Designing a Minibinder Against an Xre/MbcA/ParS-like Antitoxin Domain Protein

The surface covered by this binder is built from helices and the loops beside them, and it mixes exposed aromatic rings with charged side chains of both signs. It belongs to the antitoxin Xre/MbcA/ParS-like toxin-binding domain-containing protein from Alphaproteobacteria, and the sequence used may be only one domain of it. Every structure and every binding outcome below was calculated, not measured at the bench.

Target sequence: MTLGRVLRDPPSPCGRQWASPPRSSQQWKRRSEVYELAFDLLGGARPAAHFLGAHDAAFPGTLLSVAMGSAHGQLMVSKLVRRLASQSI

The binder was a helical minibinder of 89 residues.

Starting binder sequence: SEEAEKLIKKLSKKVKKIFNKLKKEGKLDPDNFARELKKLRKKERKKLNEPLQNVLRSLVIFLIEKMATEGIKDIDEALKEFEKEFLAQ

Computed backbone of the complex, before any changes:
Amino acid sequence: MTLGRVLRDPPSPCGRQWASPPRSSQQWKRRSEVYELAFDLLGGARPAAHFLGAHDAAFPGTLLSVAMGSAHGQLMVSKLVRRLASQSI
Amino acid sequence: SEEAEKLIKKLSKKVKKIFNKLKKEGKLDPDNFARELKKLRKKERKKLNEPLQNVLRSLVIFLIEKMATEGIKDIDEALKEFEKEFLAQ
């Protein structure tokens, strides 16, 4: 079974444009940490980008923008990617 | 800060060498690029205090994300984009 995110493509897959540029060192840190976590748990750069570019009805904007914007957002998106990774096998 | 700018310039030279080597070998894809950048990060972080380790992580993850989402045709432009966005904070 293919587990790609083909069911829903981000409106703009140009990574940096789907979220505002980081405006502080904390936003750079949160963006970097969540992408690295998704990279590690989902098995590569492209699965991480597809996950983080997704829009979840429970959150405003993309998951990347939510995680970058606050420590709480980072925690919630991190929980989501861990749950996704645990469900895939 | 002056230390961050110096580090970005030093790392940019190393990243450019990695990018051009992979391109010459016909191996430039998101996963190979990510692997080489993670190796570079592992080597370089040993020499750096925590603020500079954050610069290194931010640069590496920015490039990995950019390659996976939009690709990188001009590595010099990608590196200048990072420097501009990172130093504007």

Three binder helices faced the target in the starting design. On the second, Ala34 and Lys38 lay against target Phe39, while Arg41 formed a salt bridge with target Glu36. On the third, Ser58 and Phe62 met target Trp28, and Glu65 paired with target Arg31. On the fourth, Phe82 and Phe86 also rested on Trp28. This starting design was the first running best.

The first design combined Pro30 to Thr, Ser58 to Gln and Ala68 to Gly. In the binder, Pro30 had sat against target Arg46, Ser58 against target Trp28, and Ala68 against target Ala45 and Arg46. After Pro30 to Thr, Ser58 to Gln and Ala68 to Gly, the predicted affinity for the target was far lower. The model no longer placed the binder reliably, so no new contacts could be read. Glycine loosens helices, which may have contributed, but the three replacements cannot be separated. The running best stayed as it was.

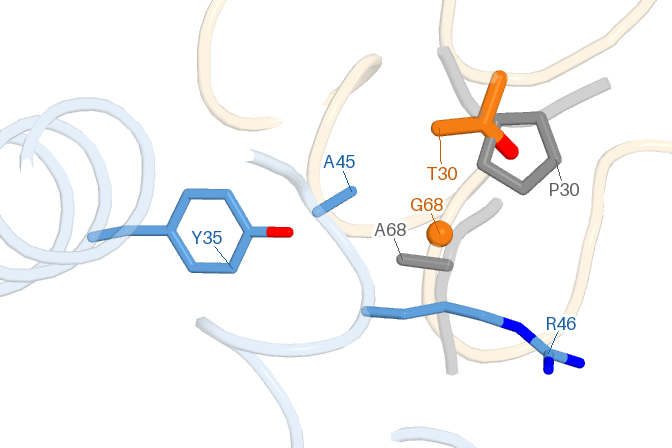
Ala68 to Gly and Pro30 to Thr near target Tyr35, Ala45 and Arg46, with old side chains in gray, new ones in orange and target residues in blue. Dashes in these pictures mark polar contacts in a single prediction; the text counts only contacts that most of the models share.

The next design made a single replacement, Ser58 to Glu, again at the small helix 3 residue that touched target Trp28. Bottom line on Ser58 to Glu: much poorer predicted binding. No dependable placement on the target emerged. Because nothing else changed, the loss belongs to this replacement; a likely reason is that a longer, charged side chain fits poorly where a small one met an aromatic ring. Ser58 was kept.

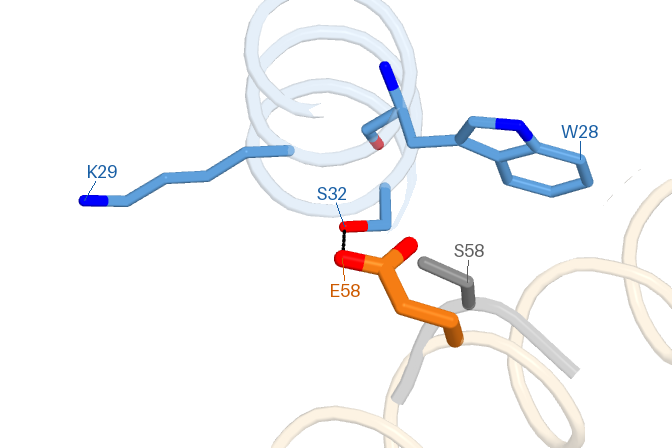
Ser58 to Glu, shown with target Trp28, Lys29 and Ser32.

Pro30 to Ala was then paired with Phe86 to Leu. Pro30 touched target Arg46, and Phe86, on the fourth helix, lay against target Trp28. Against the target, the variant with Pro30 to Ala and Phe86 to Leu was predicted to perform far worse than the running best. Its position on the target could not be trusted, so its contacts are unknown. Leucine lacks the aromatic ring that phenylalanine offered to Trp28, which may have mattered, though the pair was never split. Neither replacement was kept.

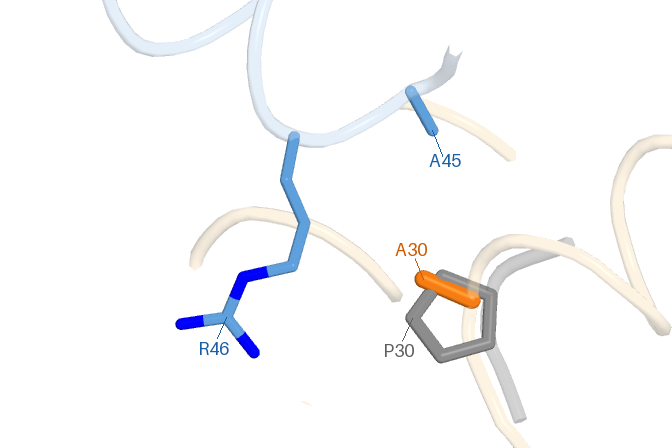
Pro30 to Ala, shown with target Ala45 and Arg46.

Another design carried Asp31 to Leu, Ser58 to Trp and Glu85 to Val. Asp31 made only light contact with target Gly44 and Ala45, Ser58 met Trp28, and Glu85 held a salt bridge with target Arg16. For this binder, the combination of Asp31 to Leu, Ser58 to Trp and Glu85 to Val was predicted to hinder binding severely. Once more the model gave no placement worth reading. Tryptophan is far larger than serine and may have crowded the site, but the blame cannot be divided among the three. The running best was unchanged.

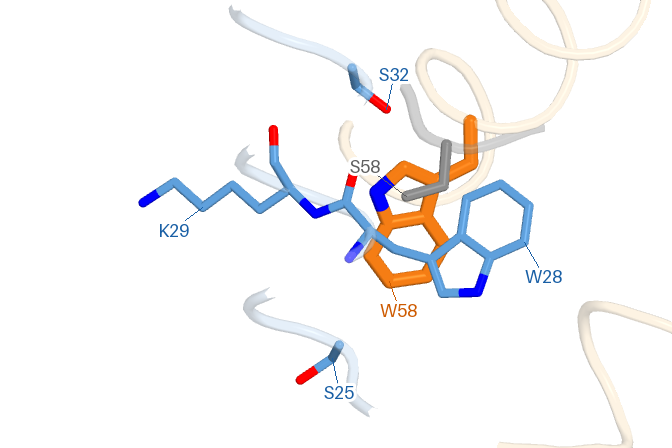
Ser58 to Trp, shown with target Ser25, Trp28, Lys29 and Ser32.

Three larger aromatic residues came together in the following design: Pro30 to Trp, Ser58 to Tyr and Ile64 to Tyr. The originals had touched target Arg46, Trp28 and Phe39 respectively. For the variant with Pro30 to Trp, Ser58 to Tyr and Ile64 to Tyr, the predicted strength of binding shrank greatly. The binder's location became uncertain, leaving no contacts to compare. All three replacements added bulk, so crowding is a reasonable inference, without showing which position suffered most. None was carried forward.

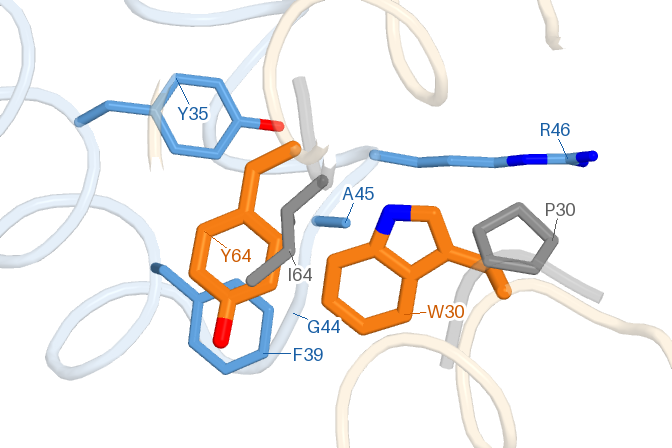
Pro30 to Trp and Ile64 to Tyr, laid onto the earlier design's pose, with target Tyr35, Phe39, Gly44, Ala45 and Arg46.

Next came Phe62 to Tyr, Glu65 to Tyr and Glu70 to Gln, all on helix 3. Phe62 had touched target Arg16 and Trp28; Glu65 had paired with Arg31 and lain against Tyr35; Glu70 only brushed the loop at Gly15, Arg16 and Gln17. After Phe62 to Tyr, Glu65 to Tyr and Glu70 to Gln, the predicted affinity for the target was lower. Tyr62 kept Trp28 but not Arg16, and Tyr65 reached target Trp18, Tyr35 and Leu64. Gln70 still made only slight contact, and binder Glu85 lost its salt bridge with Arg16. The added hydroxyl of Tyr62 may suit the Trp28 surface less well, but the contacts do not settle the cause. The running best stood.

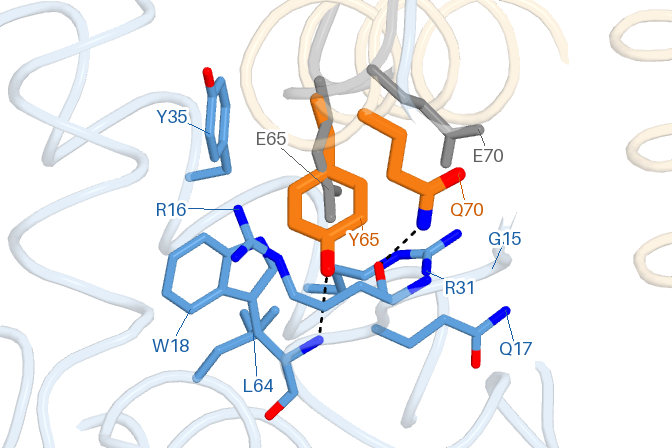
Glu65 to Tyr and Glu70 to Gln, shown with target Gly15, Arg16, Gln17, Trp18, Arg31, Tyr35 and Leu64.

Ile64 to Leu and Glu85 to Ile were tried together. Ile64 lay against target Phe39, and Glu85 formed the salt bridge with target Arg16. Bottom line on Ile64 to Leu with Glu85 to Ile: much poorer predicted binding. The model could not fix the binder in place. Isoleucine cannot pair with a positive arginine, which may be part of the explanation, but the change at position 64 could equally be involved. Both original residues stayed.

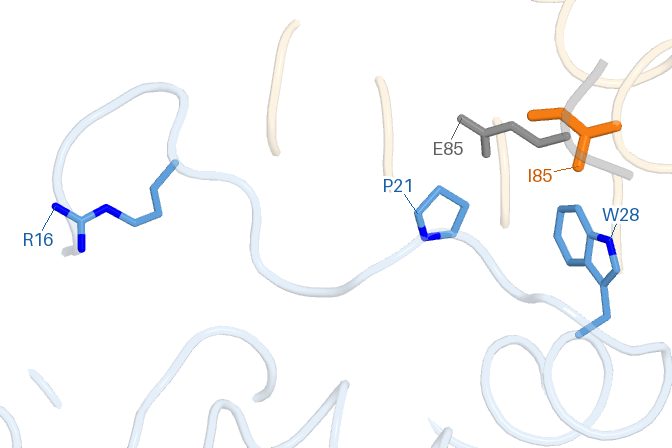
Glu85 to Ile, shown with target Arg16, Pro21 and Trp28.

The next combination was Ser58 to Gly, Ile64 to Phe and Glu81 to Gln. Ser58 touched Trp28, Ile64 touched Phe39, and Glu81 had just a faint contact with target Arg16. Against the target, the variant with Ser58 to Gly, Ile64 to Phe and Glu81 to Gln was predicted to perform far worse than the running best. It had no reliable docked arrangement. Phenylalanine's extra bulk at position 64 may have been hard to accommodate, though the design does not isolate it. Nothing was carried forward.

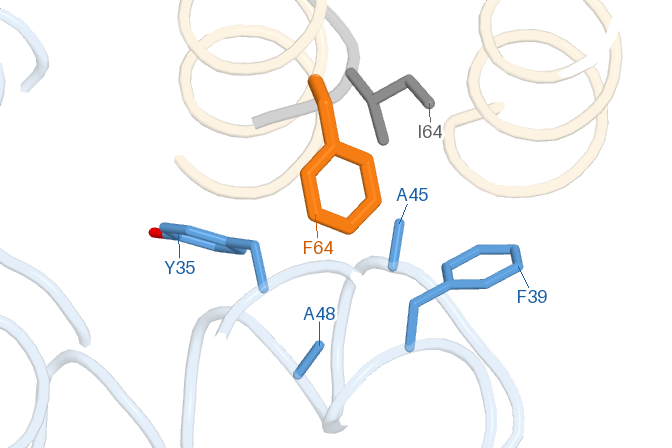
Ile64 to Phe, shown with target Tyr35, Phe39, Ala45 and Ala48.

Ala68 to Asp was joined by Gln89 to Thr at the binder's end. Ala68 nestled against target Ala45 and Arg46; Gln89 touched target Ser24 and Ser25, and its side chain hydrogen-bonded to the backbone of Ser25. For this binder, Ala68 to Asp with Gln89 to Thr was predicted to hinder binding severely. No new contacts could be assigned with confidence. Aspartate puts a charge where a small, nonpolar residue had met Ala45, a possible cost, but the two changes remain entangled. Ala68 and Gln89 were retained.

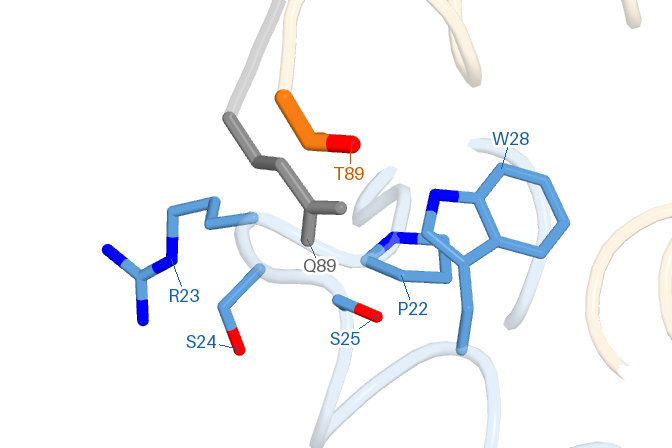
Gln89 to Thr, shown with target Pro22, Arg23, Ser24, Ser25 and Trp28.

Glu65 to Met was tested alone. The glutamate paired with target Arg31 and lay against target Tyr35. For the Glu65 to Met variant, the predicted strength of binding grew. Met65 contacted target Trp18, Arg31, Tyr35 and Leu64, and binder Ile64 gained Tyr35. The salt bridges from positions 65 and 85 both disappeared. Methionine's flexible, nonpolar side chain probably suits this largely greasy patch better than a charge does. Met65 was carried forward into a new running best.

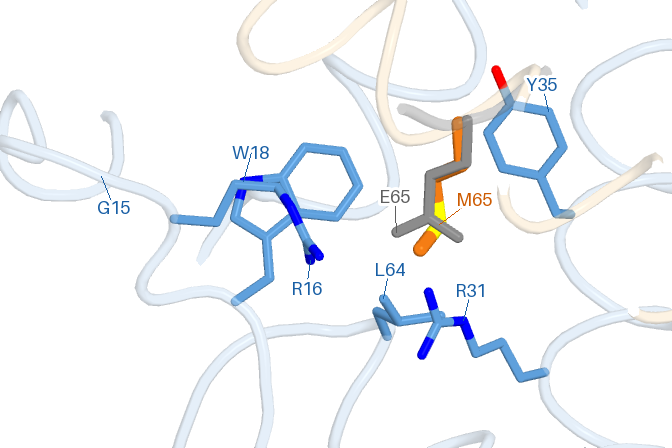
Glu65 to Met, shown with target Gly15, Arg16, Trp18, Arg31, Tyr35 and Leu64.

On that background, Ile61 to Thr, Thr69 to Lys and Lys80 to Glu were introduced. Ile61 had touched target Ser32 and Tyr35, Thr69 had touched Trp18, and Lys80 had no steady contact. After Ile61 to Thr, Thr69 to Lys and Lys80 to Glu, the predicted affinity for the target was higher. Thr61 hydrogen-bonded to Ser32 and also lay against Glu36. The Lys69 side chain hydrogen-bonded to the backbone of Arg16 while touching Arg16 and Trp18; Glu80 still had no steady contact. A polar residue plausibly suits the Ser32 and Glu36 neighborhood, but the gain belongs to the set. All three entered the running best.

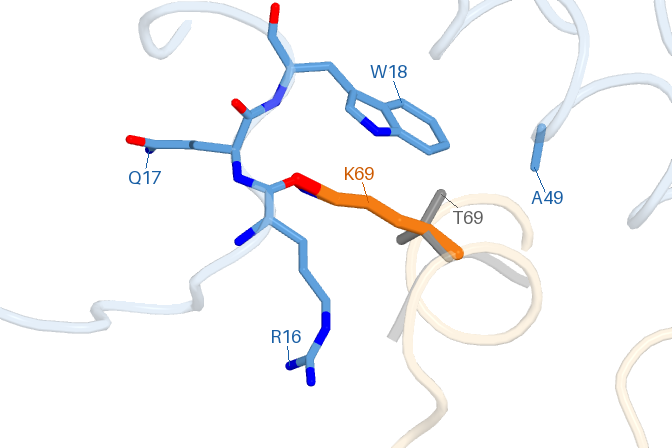
Thr69 to Lys, shown with target Arg16, Gln17, Trp18 and Ala49.

Asn54 to Leu and Lys69 to Thr followed, the second restoring the starting residue. Asn54 had no steady contact, whereas Lys69 had its hydrogen bond to the Arg16 backbone and its contacts with Arg16 and Trp18. Bottom line on Asn54 to Leu with Lys69 to Thr: improved predicted binding. Leu54 now lay against target Ser25 and Lys29, and Thr69 kept Trp18. The side chain of binder Asp31 gained a hydrogen bond to the backbone of Ala45. Leucine may have found a partner in the hydrocarbon part of Lys29, though the two replacements share the credit. Both became part of the running best.

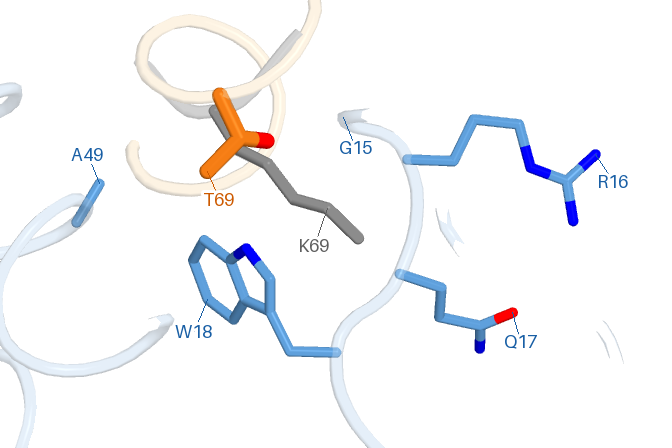
Lys69 to Thr, shown with target Gly15, Arg16, Gln17, Trp18 and Ala49.

Glu70 to Arg, Glu85 to Gln and Phe86 to Leu made up the next design. Glu70 lightly touched target Gly15 and Arg16, Glu85 now lay against Pro21 and Trp28, and Phe86 against Trp28. Against the target, the variant with Glu70 to Arg, Glu85 to Gln and Phe86 to Leu was predicted to perform worse than the running best. Arg70 reached target Ser12, and Gln85 and Leu86 kept their partners. Elsewhere, however, Thr61 lost its hydrogen bond to Ser32 and Phe62 lost Trp28. Leucine's missing aromatic ring may again have weakened the Trp28 contact, but this is not isolated. The trio was dropped.

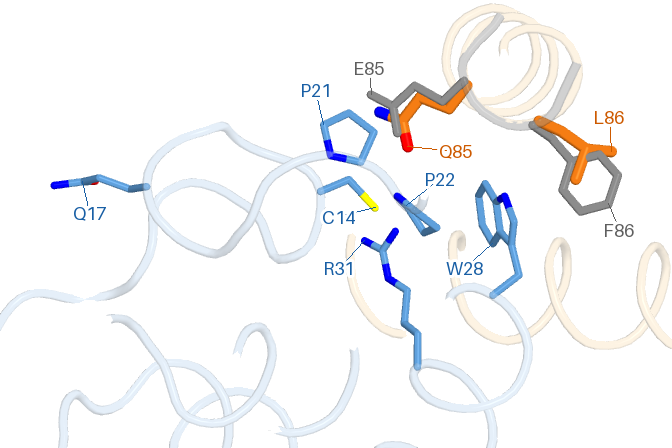
Glu85 to Gln and Phe86 to Leu, shown with target Cys14, Gln17, Pro21, Pro22, Trp28 and Arg31.

Thr61 to Tyr, Met65 to Val and Phe82 to Tyr were then combined. Thr61 held its hydrogen bond to Ser32, Met65 spanned Trp18, Arg31, Tyr35 and Leu64, and Phe82 faced Trp28. For this binder, Thr61 to Tyr, Met65 to Val and Phe82 to Tyr together were predicted to hinder binding severely. Tyr61 moved onto Tyr35, Glu36 and Phe39, Val65 kept only Tyr35, and Tyr82 still met Trp28. Valine is shorter than methionine, which fits its reduced reach, but the other two changes may also have contributed. The running best remained.

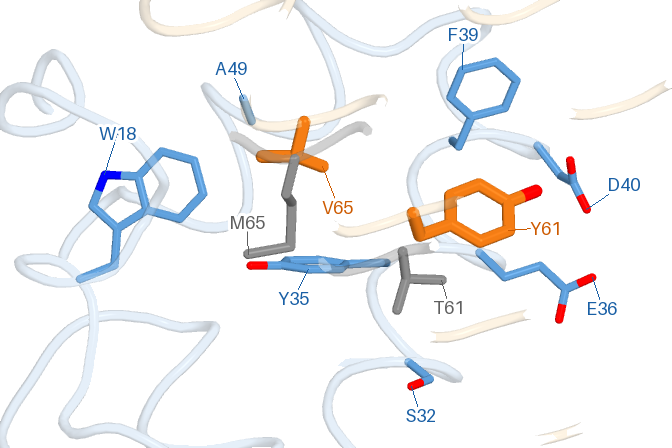
Thr61 to Tyr and Met65 to Val, shown with target Trp18, Ser32, Tyr35, Glu36, Phe39, Asp40 and Ala49.

Asp31 to Ser, Lys38 to Arg and Thr69 to Leu came next. Asp31 hydrogen-bonded to the Ala45 backbone, Lys38 lay against Phe39, and Thr69 against Trp18. For the variant with Asp31 to Ser, Lys38 to Arg and Thr69 to Leu, the predicted strength of binding shrank. Arg38 kept Phe39 and added a salt bridge with target Asp40, while Leu69 touched both Trp18 and Ala49. Ser31 had no steady contact, and Thr61 lost its hydrogen bond to Ser32. Those lost polar contacts may have outweighed the gains, but the contacts give no clear verdict on any one replacement. All three were set aside.

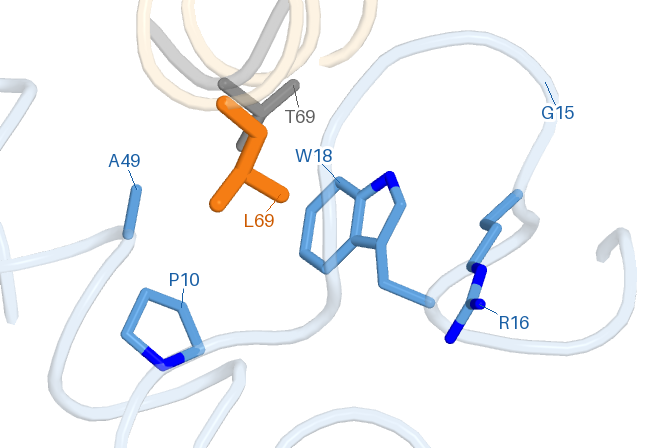
Thr69 to Leu, shown with target Pro10, Gly15, Arg16, Trp18 and Ala49.

Leu54 to Tyr was examined alone, at the residue touching target Ser25 and Lys29. After Leu54 to Tyr, the predicted affinity for the target was far lower. Tyr54 kept Ser25 but exchanged Lys29 for Trp28, and the hydrogen bonds from Asp31 to the Ala45 backbone and from Thr61 to Ser32 vanished. Tyrosine's bulk may have disturbed the fit, although the new contacts do not explain so large a drop. Leu54 stayed.

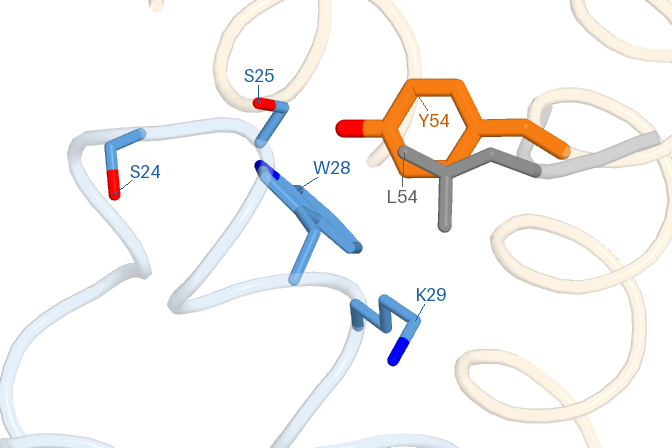
Leu54 to Tyr, shown with target Ser24, Ser25, Trp28 and Lys29.

Lys38 to Glu was another single replacement, on helix 2 where the lysine lay against target Phe39. Bottom line on Lys38 to Glu: poorer predicted binding. Glu38 had no steady contact with the target. With target Asp40 nearby, repulsion between like charges is a likely reason. The lysine was retained.

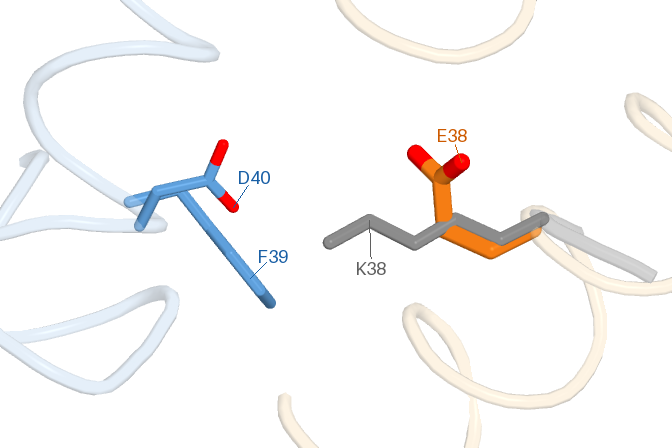
Lys38 to Glu, shown with target Phe39 and Asp40.

Pro30 to Val was also made alone, at the residue resting on target Arg46. Against the target, the Pro30 to Val variant was predicted to perform about on par with the running best. Val30 touched Ala45 as well as Arg46, while Asp31 lost its hydrogen bond to the Ala45 backbone. Both residues are compact and nonpolar, which may be why the exchange made so little difference. Proline was kept in the running best.

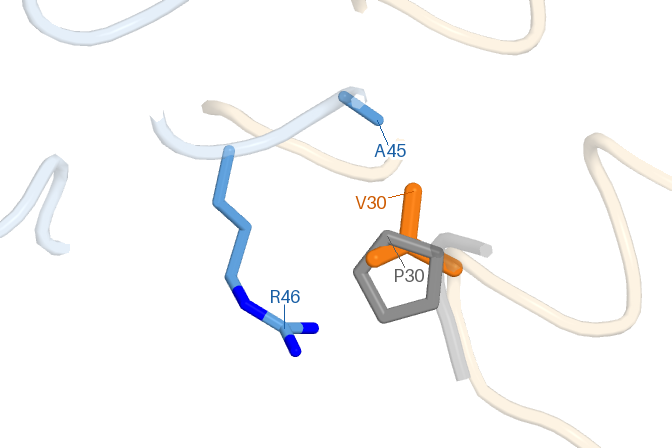
Pro30 to Val, shown with target Ala45 and Arg46.

Pro30 to Tyr was combined with Phe62 to Leu and Glu70 to Gln. Pro30 touched Arg46, Phe62 touched Trp28, and Glu70 had slight contact with Gly15 and Arg16. For this binder, Pro30 to Tyr, Phe62 to Leu and Glu70 to Gln together were predicted to hinder binding severely. The binder shifted on the target. The Tyr30 side chain hydrogen-bonded to the Ala45 backbone, but Leu62 only grazed Cys14, Arg31 and Tyr35, and Gln70 grazed Ser12. Ala34 and Lys38 both lost Phe39. Losing the aromatic contact between Phe62 and Trp28 may have contributed, but the cause cannot be assigned to one replacement. The running best was left unchanged.

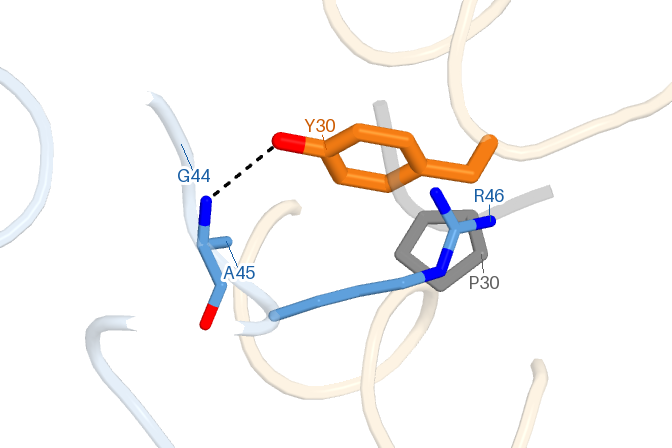
Pro30 to Tyr, shown with target Gly44, Ala45 and Arg46.

The overall best was therefore the design carrying Asn54 to Leu, Ile61 to Thr, Glu65 to Met and Lys80 to Glu relative to the start, with Thr69 back in place. It was predicted to bind far better than the starting design.

Final binder sequence: SEEAEKLIKKLSKKVKKIFNKLKKEGKLDPDNFARELKKLRKKERKKLNEPLQLVLRSLVTFLIMKMATEGIKDIDEALEEFEKEFLAQ

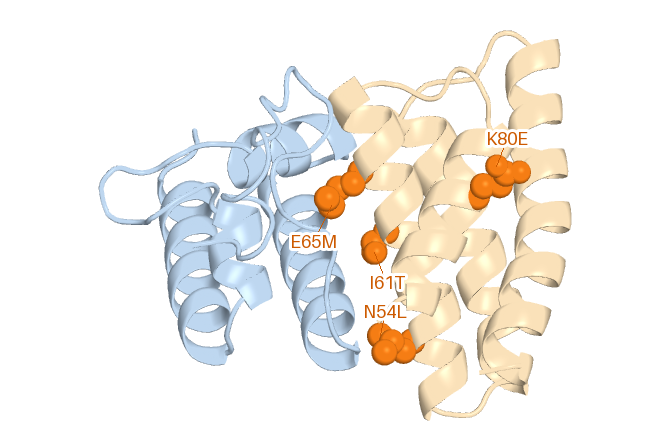
The whole final complex, with the target in pale blue, the binder in pale orange and the side chains that differ from the start as orange spheres.

What this target wants, as far as the predictions show, begins with its aromatic residues. Around Trp28, they favor phenylalanine at binder positions 62, 82 and 86 and a small serine at 58. Glutamate at 58 was clearly unfavorable by itself; every other replacement there also did badly, but always in company. Leucine at 86 and the changes at 62 and 82 likewise appeared only in losing combinations, so caution is better supported than a firm ban.

At position 65, the predictions favor methionine, a long nonpolar side chain able to span Trp18, Arg31, Tyr35 and Leu64. This was the clearest isolated gain, and it came despite the loss of two salt bridges. At 54, leucine beside Ser25 and Lys29 is favored over tyrosine. Threonine at 61 suits the polar Ser32 and Glu36, although its benefit was never separated from its companions.

Along helix 2, a positive lysine at 38 is preferred to glutamate near Phe39 and Asp40. Position 30 accepts compact, nonpolar proline or valine; larger aromatic residues there fared poorly, but only in combinations. Ile64 and Ala68 are also best left alone on present evidence, with the same reservation. Overall, the predictions favor aromatic contact with Trp28, a flexible nonpolar residue at 65 and charges matched to their neighbors, while advising against added bulk at 54 and a negative charge at 58 or 38.